How a nanobody sits on a bacterial glycosyltransferase

The starting design is a nanobody, a single antibody domain of 112 residues, modelled against a family 2 glycosyltransferase from Bacillota, in a stretch that may be one domain of the full protein. Enzymes of this family transfer sugars from activated donors onto other molecules. The structures and the effects on binding described here are plausible, but all are computed, none measured. Whether any of these designs really binds is unknown.

The target chain reads: MSKVSIIVPIYKVENFLGRCINSIVNQSYKNLEIILVDDGSPDKCGVMIDEYKKSDSRIISLHKKNGGLSDARNYGMKYVTGEYVFFLDSDDYIELDTIEYLVENIKKTMLT

The starting nanobody reads: EVQLVESGGGLVQAGGSLRLSCVASGITISTNLMAWYRQPPGNERDWVATILFSRINYADSVKGRFTVSRDNAKNTLYLQMNSLEPEDTATYYCWDVTDNIWGQGTLVTVSS

Computed backbone of the complex, before any changes:
């Protein structure tokens, strides 16, 4: 089973972040590396991602000085060990089977 | 109105047991990351435990003595505290990390 790395850049989204992370943790595809990048958020996001790390060993919580979306994504890329990498916006969420579906489609394309 | 209400605190002798309850209203906590924290007198809040679905994690200081459970039908989070020590004296809070909502706390005093 291929490992999938999901990078989530985070800044000032404390009211949306929980649903985003829950949607990743609850994915039907289990072989995940969940890279949460706190881009120097002034709200509770930093504390929240450290709390989520306590609950799920697949989570890597990272904290950096604010540098903007591209900088946070690049910072997260340094920690990737997965065969596939997906980016998810911290104010968004995904359906239960989204990663499973995407991996299946990638593998179908590779077999042709 | 959305709130978390802790109860079950009180005075107990060392070696005793207490069960704390955290009742949620206005939200459903069944799929949320929930945590127990405690604040000893004159100190900062310390992490005690987290629960997300079947994933339960404990601070080293309480492992083997404290048990977290969730009753989804009653929308209630529990903390069973056994073999209590004076160092467990604190105000205990539940935190809905997913929705970023704290309860008001319940005081536990453990006498020697």
């Amino acid at each position: 089973m291929s490992k999938v790395s999901i990078i989530v850049p985070i800044y000032k989204v404390e009211n949306f972040l929980g649903r985003c992370i829950n949607s990743i943790v609850n994915q039907s595809y289990k072989n995940l590396e969940i890279i949460l990048v706190d881009d120097g958020s002034p709200d509770k996001c930093g504390v929240m991602i450290d709390e989520y790390k306590k609950s799920d060993s697949r989570i890597i919580s990272l904290h950096k000085k604010n540098g903007g979306l591209s900088d946070a994504r690049n910072y997260g890329m340094k920690y990737v060990t997965g065969e596939y990498v997906f980016f998810l916006d911290s104010d968004d969420y995904i359906e239960l089977d989204t990663i499973e579906y995407l991996v299946e489609n990638i593998k179908k394309t590779m077999l042709t | 109105e959305v709130q978390l209400v802790e109860s079950g605190g009180g005075l107990v002798q060392a070696g005793g047991s207490l069960r704390l309850s955290c009742v949620a209203s206005g939200i459903t906590i069944s799929t949320n990351l929930m945590a127990w924290y405690r604040q000893p007198p004159g100190n900062e809040r310390d992490w005690v435990a987290t629960i997300l679905f079947s994933r339960i994690n404990y601070a080293d200081s309480v492992k083997g003595r404290f048990t977290v459970s969730r009753d989804n039908a009653k929308n209630t989070l529990y903390l069973q505290m056994n073999s209590l020590e004076p160092e467990d004296t604190a105000t205990y809070y539940c935190w809905d990390v997913t929705d970023n909502i704290w309860g008001q706390g319940t005081l536990v005093t453990v006498s020697s």

Residues are numbered sequentially along each chain, not by an antibody numbering scheme.

The nanobody lies mostly against helical parts of the target. Its first binding loop brings Leu33 against target Glu51 and Tyr52, while the backbone of Thr31 hydrogen-bonds to target Asn22. In the second loop, Leu52 rests on target Val25 and Tyr52, Phe53 on target Asn26, and Arg55 forms a salt bridge with target Asp56, though target Arg58, of like charge, is close by. The third loop adds Trp95, against target Val47 and Glu51, and Val97, against target Met48, Glu51 and Tyr52. From the framework, Tyr37 hydrogen-bonds to target Glu51 and Lys54, and Trp47 leans on Lys54. The surface is therefore mixed: greasy patches with polar and charged groups between them.

What might Thr98Asn do in the third loop? Thr98 touches target Gly18 and Asn22 and hydrogen-bonds to Asn22 and Tyr52. The swap is predicted to be very helpful, and it becomes the running best. Asn98 keeps the hydrogen bond to target Tyr52 but gives up the other contacts. Nearby, the binder's Phe53 gains contact with target Val25, while Val97 loses Tyr52. A polar side chain clearly suits a spot beside a tyrosine hydroxyl, but the contact list, shorter at this position, doesn't explain so large a gain.

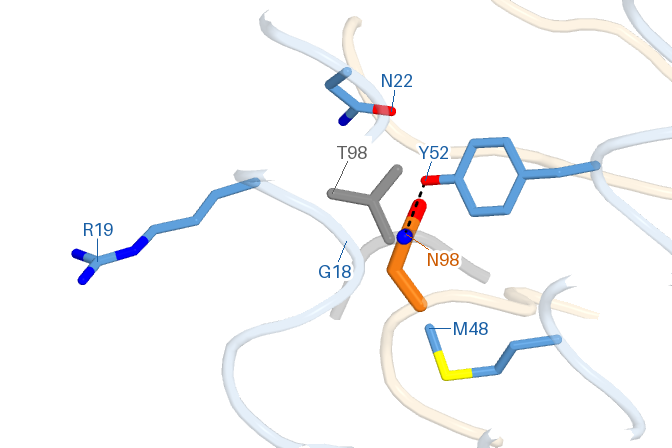
Thr98Asn in close-up, with the old side chain gray, the new one orange, and target residues Gly18, Arg19, Asn22, Met48 and Tyr52 blue. In every panel, a dashed line is a polar contact in that particular model; a bond that most other predictions lack is treated as absent in the text.

Next door is Val97, which now sits against target Met48 and Glu51. Would one more carbon, in Val97Leu, fill the space better? The variant is expected to reduce affinity greatly, so the running best is unchanged. The model finds no dependable placement for it, which leaves no new contacts to read. Both side chains are greasy, so the likelier problem is size.

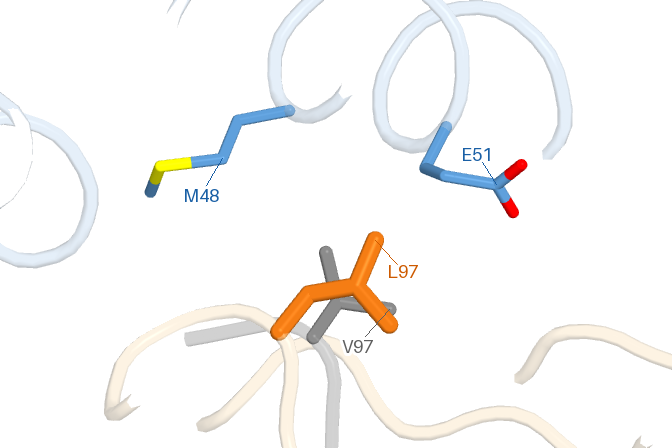
Val97Leu in close-up, with target residues Met48 and Glu51.

What if two positions change together, Ala35Lys in the first loop and Asn100Tyr in the third? Ala35 only grazes target Glu51, and Asn100 rests against target Lys44. Together the swaps are predicted to be very harmful, and neither is kept. The binding pose can't be trusted, so new contacts can't be listed. Both new side chains are much larger than the old ones, which may be hard to fit, but the pair doesn't show which swap matters more.

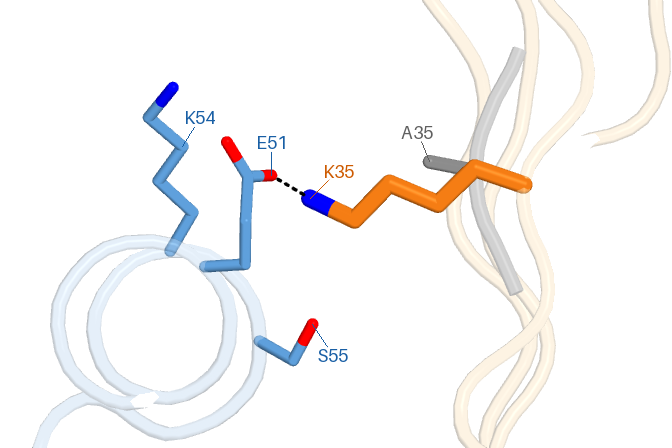
Ala35Lys in close-up, with target residues Glu51, Lys54 and Ser55.

Leu52, in the second loop, lies against target Val25, Tyr52 and Ser55. Could a long, charged side chain work there, as in Leu52Arg? This one is predicted to be severely harmful, and Leu52 stays. No reliable set of contacts replaces the old one. A likely reason is that a positive charge is a poor substitute for a greasy side chain beside a valine.

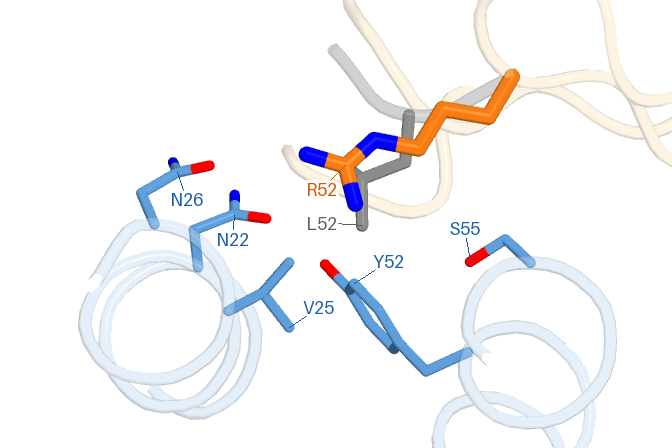
Leu52Arg in close-up, with target residues Asn22, Val25, Asn26, Tyr52 and Ser55.

How much does a single carbon matter at Leu33, which touches target Glu51 and Tyr52? Leu33Val trims the side chain slightly and keeps it greasy. Affinity is expected to fall a long way, and the running best keeps its leucine. The variant's position on the target is too uncertain to describe. Valine is shorter, so it may not reach the surface that leucine covers.

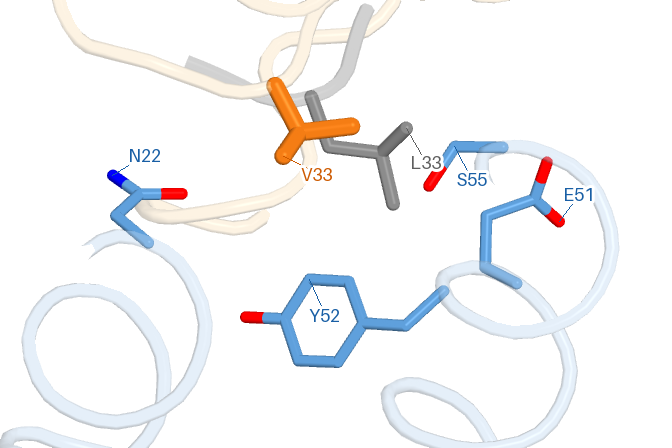
Leu33Val in close-up, with target residues Asn22, Glu51, Tyr52 and Ser55.

Back at Leu52, beside target Val25, Tyr52 and Ser55, what if the greasy character is kept and only the branching changes, as in Leu52Ile? Even this is predicted to be very harmful, and it isn't carried forward. Again the modelled pose is unreliable. Leucine and isoleucine have the same number of atoms and similar greasiness, so the shape of the side chain is probably what counts.

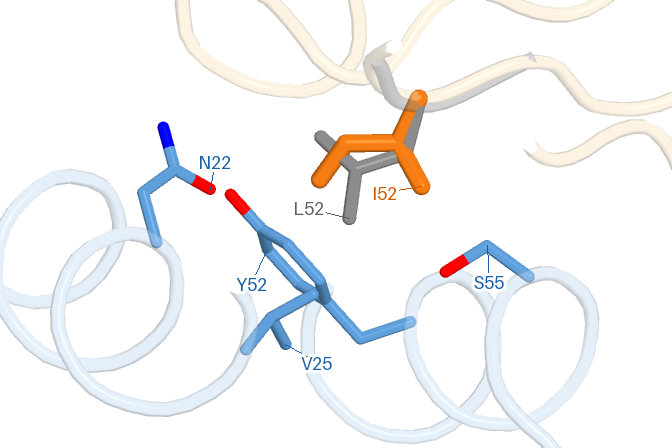
Leu52Ile in close-up, laid onto the earlier design's pose, with target residues Asn22, Val25, Tyr52 and Ser55.

If a larger residue is one test of Val97, what about a smaller one? Val97Ala removes most of the side chain that meets target Met48 and Glu51. A large loss of affinity is expected, and valine remains. No trustworthy contacts emerge for Ala97. Alanine offers less greasy surface, which probably leaves the methionine poorly covered.

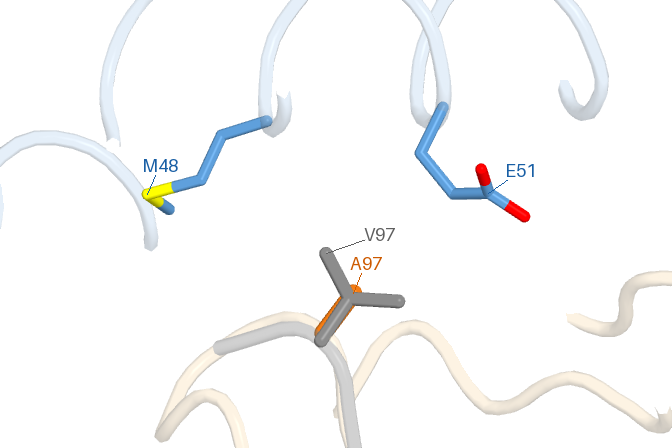
Val97Ala in close-up, laid onto the earlier design's pose, with target residues Met48 and Glu51.

Now consider Asn100 by itself, resting against target Lys44. What follows from removing its side chain altogether, with Asn100Gly? The swap is predicted to be helpful, and it joins Thr98Asn in the running best. Gly100 makes only slight contact with Lys44. Since contact is lost rather than gained, the contacts don't account for the improvement; perhaps the asparagine side chain was simply contributing little.

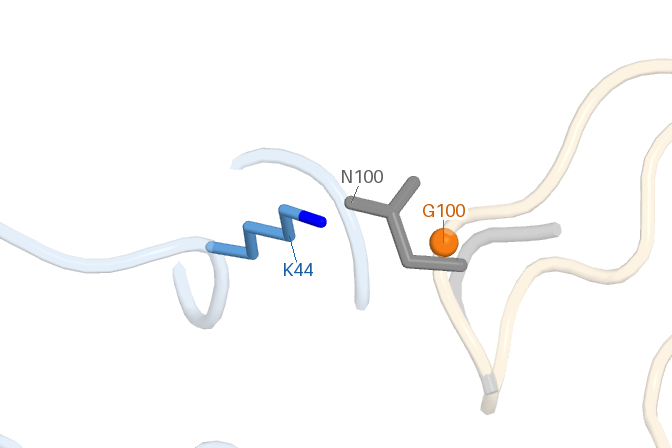
Asn100Gly in close-up, with target residue Lys44.

Could an aromatic ring do Leu52's work against target Val25, Tyr52 and Ser55? Leu52Phe tries it. The variant is expected to reduce affinity greatly, so leucine is retained. The model can't settle where the changed design sits. Phenylalanine is greasy too, but it is bulkier, and the space here may not admit it.

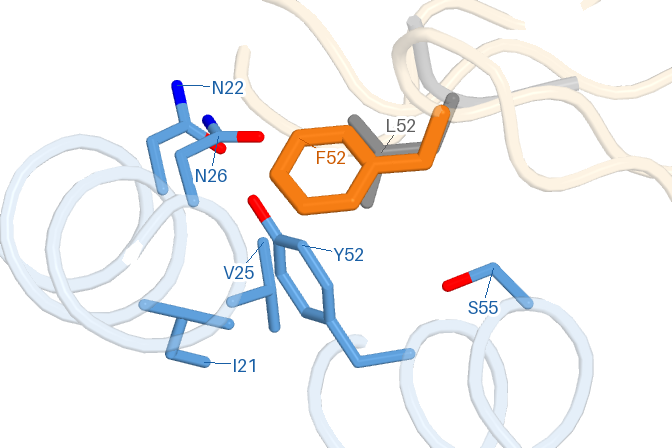
Leu52Phe in close-up, with target residues Ile21, Asn22, Val25, Asn26, Tyr52 and Ser55.

The same question can be put to Leu33, against target Glu51 and Tyr52: does Leu33Tyr, with a ring and a hydroxyl, do better? It is predicted to be very harmful, and the running best stands. No contacts can be assigned with confidence. Tyrosine is both larger and more polar than leucine, and either difference could be at fault.

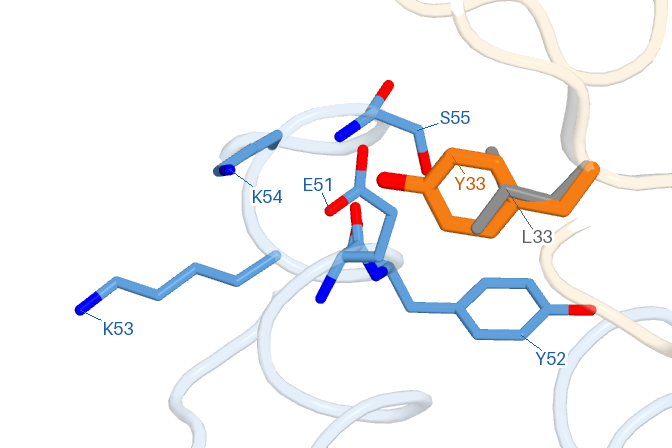
Leu33Tyr in close-up, laid onto the earlier design's pose, with target residues Glu51, Tyr52, Lys53, Lys54 and Ser55.

Phe53, in the second loop, covers target Asn22 and Asn26. Is its ring needed, or will another greasy side chain serve, as in Phe53Leu? Affinity is expected to drop sharply, and phenylalanine stays. Leu53 keeps only a faint contact with Asn26, and the binder's Thr50 shifts from target Glu51 to Lys54. The likely reason is that leucine lacks the broad, flat face of an aromatic ring.

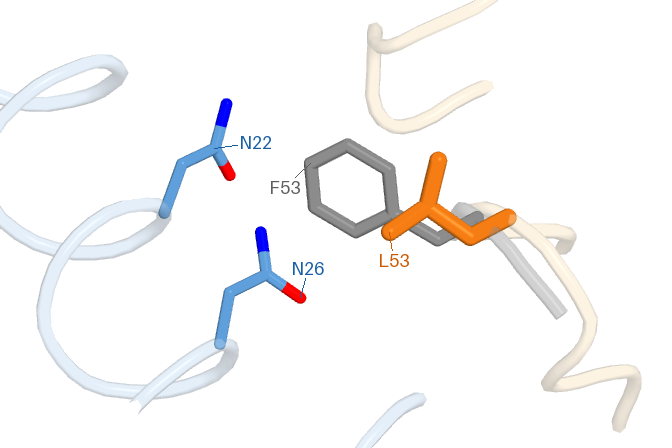
Phe53Leu in close-up, with target residues Asn22 and Asn26.

Does a branched side chain fare differently in that place over target Asn22 and Asn26? Phe53Ile is the swap. It too is predicted to be very harmful and is set aside. This time there is no dependable pose at all. Isoleucine, like leucine, is smaller than phenylalanine and has no ring, so the same inference fits.

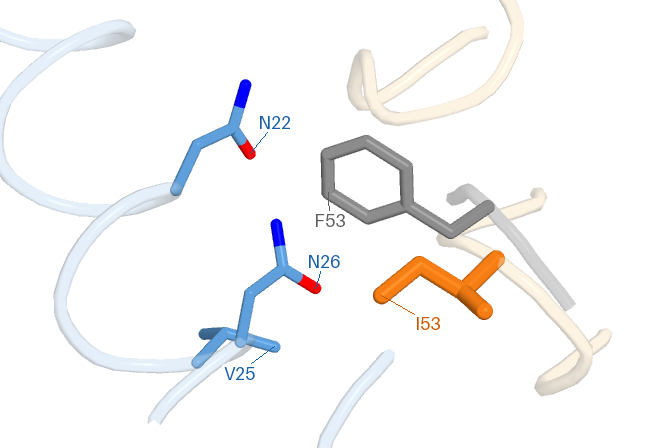
Phe53Ile in close-up, with target residues Asn22, Val25 and Asn26.

What about two swaps at the edges of the contact area, Thr31Glu in the first loop and Ile56Thr in the second? Thr31 hydrogen-bonds to target Asn22 through its backbone, and Ile56 has no steady contact with the target. Together they are predicted to be helpful, and both enter the running best. The backbone of Glu31 keeps the bond to Asn22, Thr56 still has no lasting contact, and the binder's Thr50 moves from target Glu51 to Ser55. None of this clearly explains the gain, and the credit can't be divided between the two.

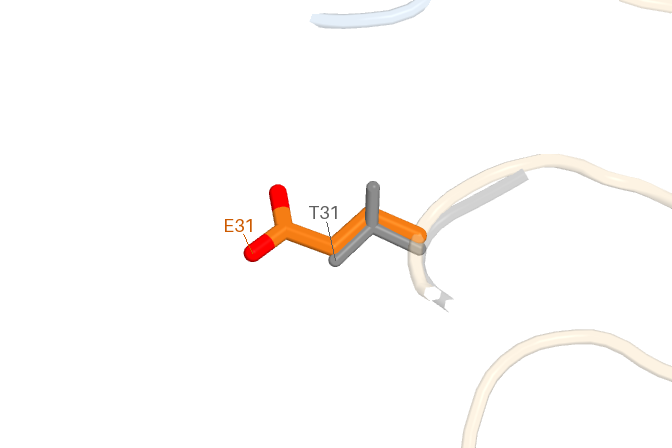
Thr31Glu in close-up, with no target residue near enough to be drawn.

Arg55 touches target Val25 and forms a salt bridge with target Asp56, with the like charge of Arg58 nearby; Asp99 just brushes target Lys44. What if both charges go, with Arg55Ala and Asp99Asn? The pair is predicted to be harmful, though less drastically than many of the others, and neither swap is kept. Ala55 has only a slight contact with target Ser55, and Asn99 still brushes Lys44. Losing the salt bridge is a plausible cause, but the swaps aren't separated.

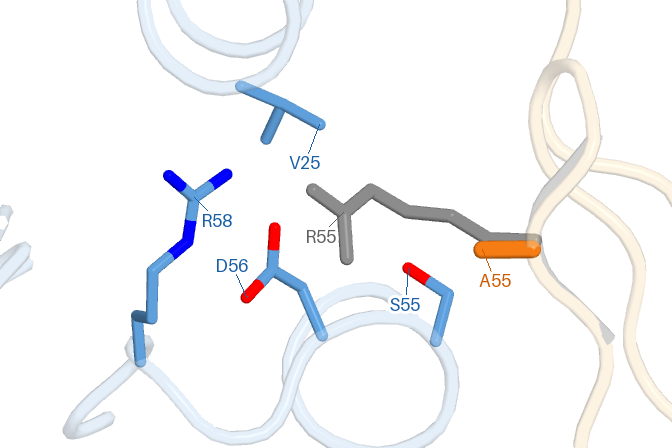
Arg55Ala in close-up, with target residues Val25, Ser55, Asp56 and Arg58.

Suppose the positive charge at position 55 is kept in a different side chain, Arg55Lys, while Thr50Trp puts a large ring where a small residue meets target Ser55. Is that a better pairing? It is expected to reduce affinity greatly, and the running best doesn't change. The old contacts, including Arg55's with target Val25 and Asp56, have no reliable successors. Tryptophan's bulk is one possible cause, but the lysine can't be cleared.

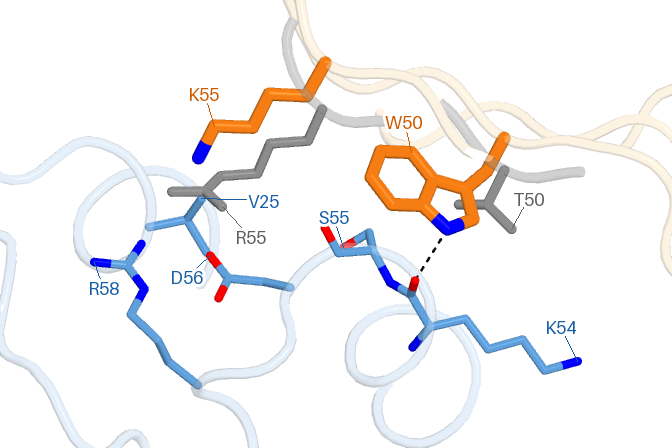
Arg55Lys and Thr50Trp in close-up, with target residues Val25, Lys54, Ser55, Asp56 and Arg58.

In the third loop, Trp95 lies against target Val47 and Glu51, and Val97 against target Met48 and Glu51. Can Trp95His and Val97Met together hold this patch? They are predicted to be very harmful, and both original residues remain. The modelled placement is again too uncertain to give contacts. Histidine is smaller and more polar than tryptophan, and methionine is longer than valine; either change, or both, may be to blame.

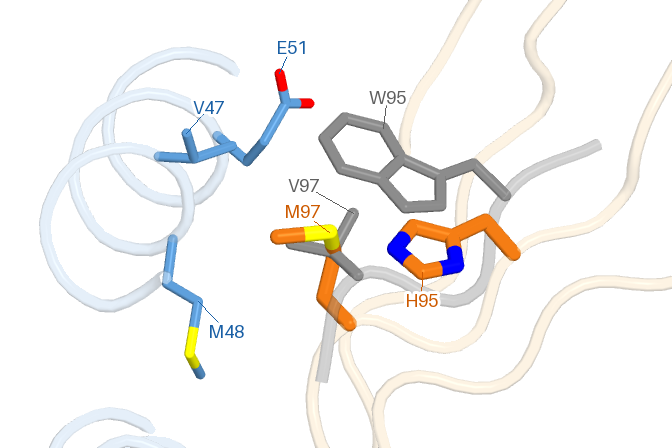
Val97Met and Trp95His in close-up, with target residues Val47, Met48 and Glu51.

Would a ring with a hydroxyl suit position 53, over target Asn22 and Asn26? Phe53Tyr is combined with Asp99Ala, which removes the charged side chain that brushes target Lys44. The pair is predicted to be harmless, making almost no difference, so the running best is left alone. Tyr53 still covers both asparagines and hydrogen-bonds to them, and the backbone of Ala99 hydrogen-bonds to Lys44. Keeping the ring probably helps position 53 tolerate the change, although the new bonds bring no clear predicted gain.

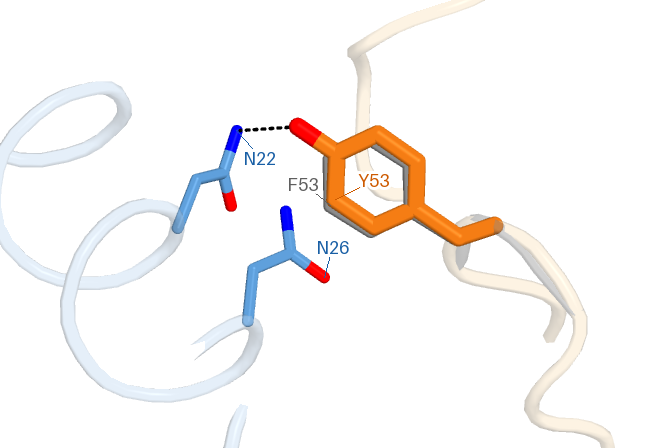
Phe53Tyr in close-up, with target residues Asn22 and Asn26.

The overall best is therefore the design carrying Thr98Asn, Asn100Gly, Thr31Glu and Ile56Thr, which is predicted to bind far better than the start, through an interface modelled with confidence.

The final nanobody reads: EVQLVESGGGLVQAGGSLRLSCVASGITISENLMAWYRQPPGNERDWVATILFSRTNYADSVKGRFTVSRDNAKNTLYLQMNSLEPEDTATYYCWDVNDGIWGQGTLVTVSS

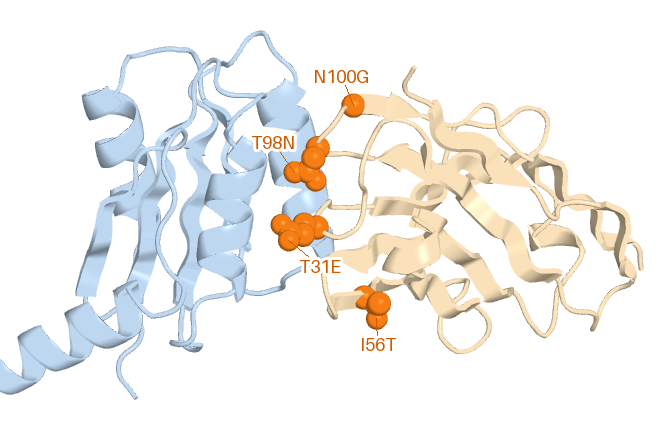
The whole final complex, with the target pale blue, the binder pale orange, and the side chains that differ from the start shown as orange spheres.

What does this target want from a binder? The predictions favor a firm greasy core whose side chains fit closely. On the binder, Leu33 should stay leucine, since both a shorter and a larger replacement are predicted to be very harmful against target Glu51 and Tyr52. Leu52 should stay too: charge, a different branching and an aromatic ring all fail there in the models. Val97 appears to need its exact size against target Met48 and Glu51, as leucine and alanine each do badly, and methionine does badly alongside a change at Trp95. That tryptophan is best kept, though it is never tested alone.

Position 53 favors an aromatic side chain over target Asn22 and Asn26. Phenylalanine serves well, tyrosine seems tolerated in a paired test, and leucine and isoleucine are predicted to be poor. Position 98 favors asparagine, with its hydrogen bond to target Tyr52. At position 100, glycine is favored near target Lys44, and a bulky tyrosine is doubtful, having been tried only in a pair.

Arg55, with its salt bridge to target Asp56, is worth keeping, and a small residue at position 50 looks safer than tryptophan, but both lessons rest on combined swaps. Glu31 and Thr56 are favored as a pair, for reasons the contacts don't show. Tyr37, Trp47 and Asn57 also touch the target but are never varied, so how much they matter remains open. Above all, the predictions advise against reshaping the greasy core, even with residues that look similar, and the gains that do appear come from polar or small residues around it.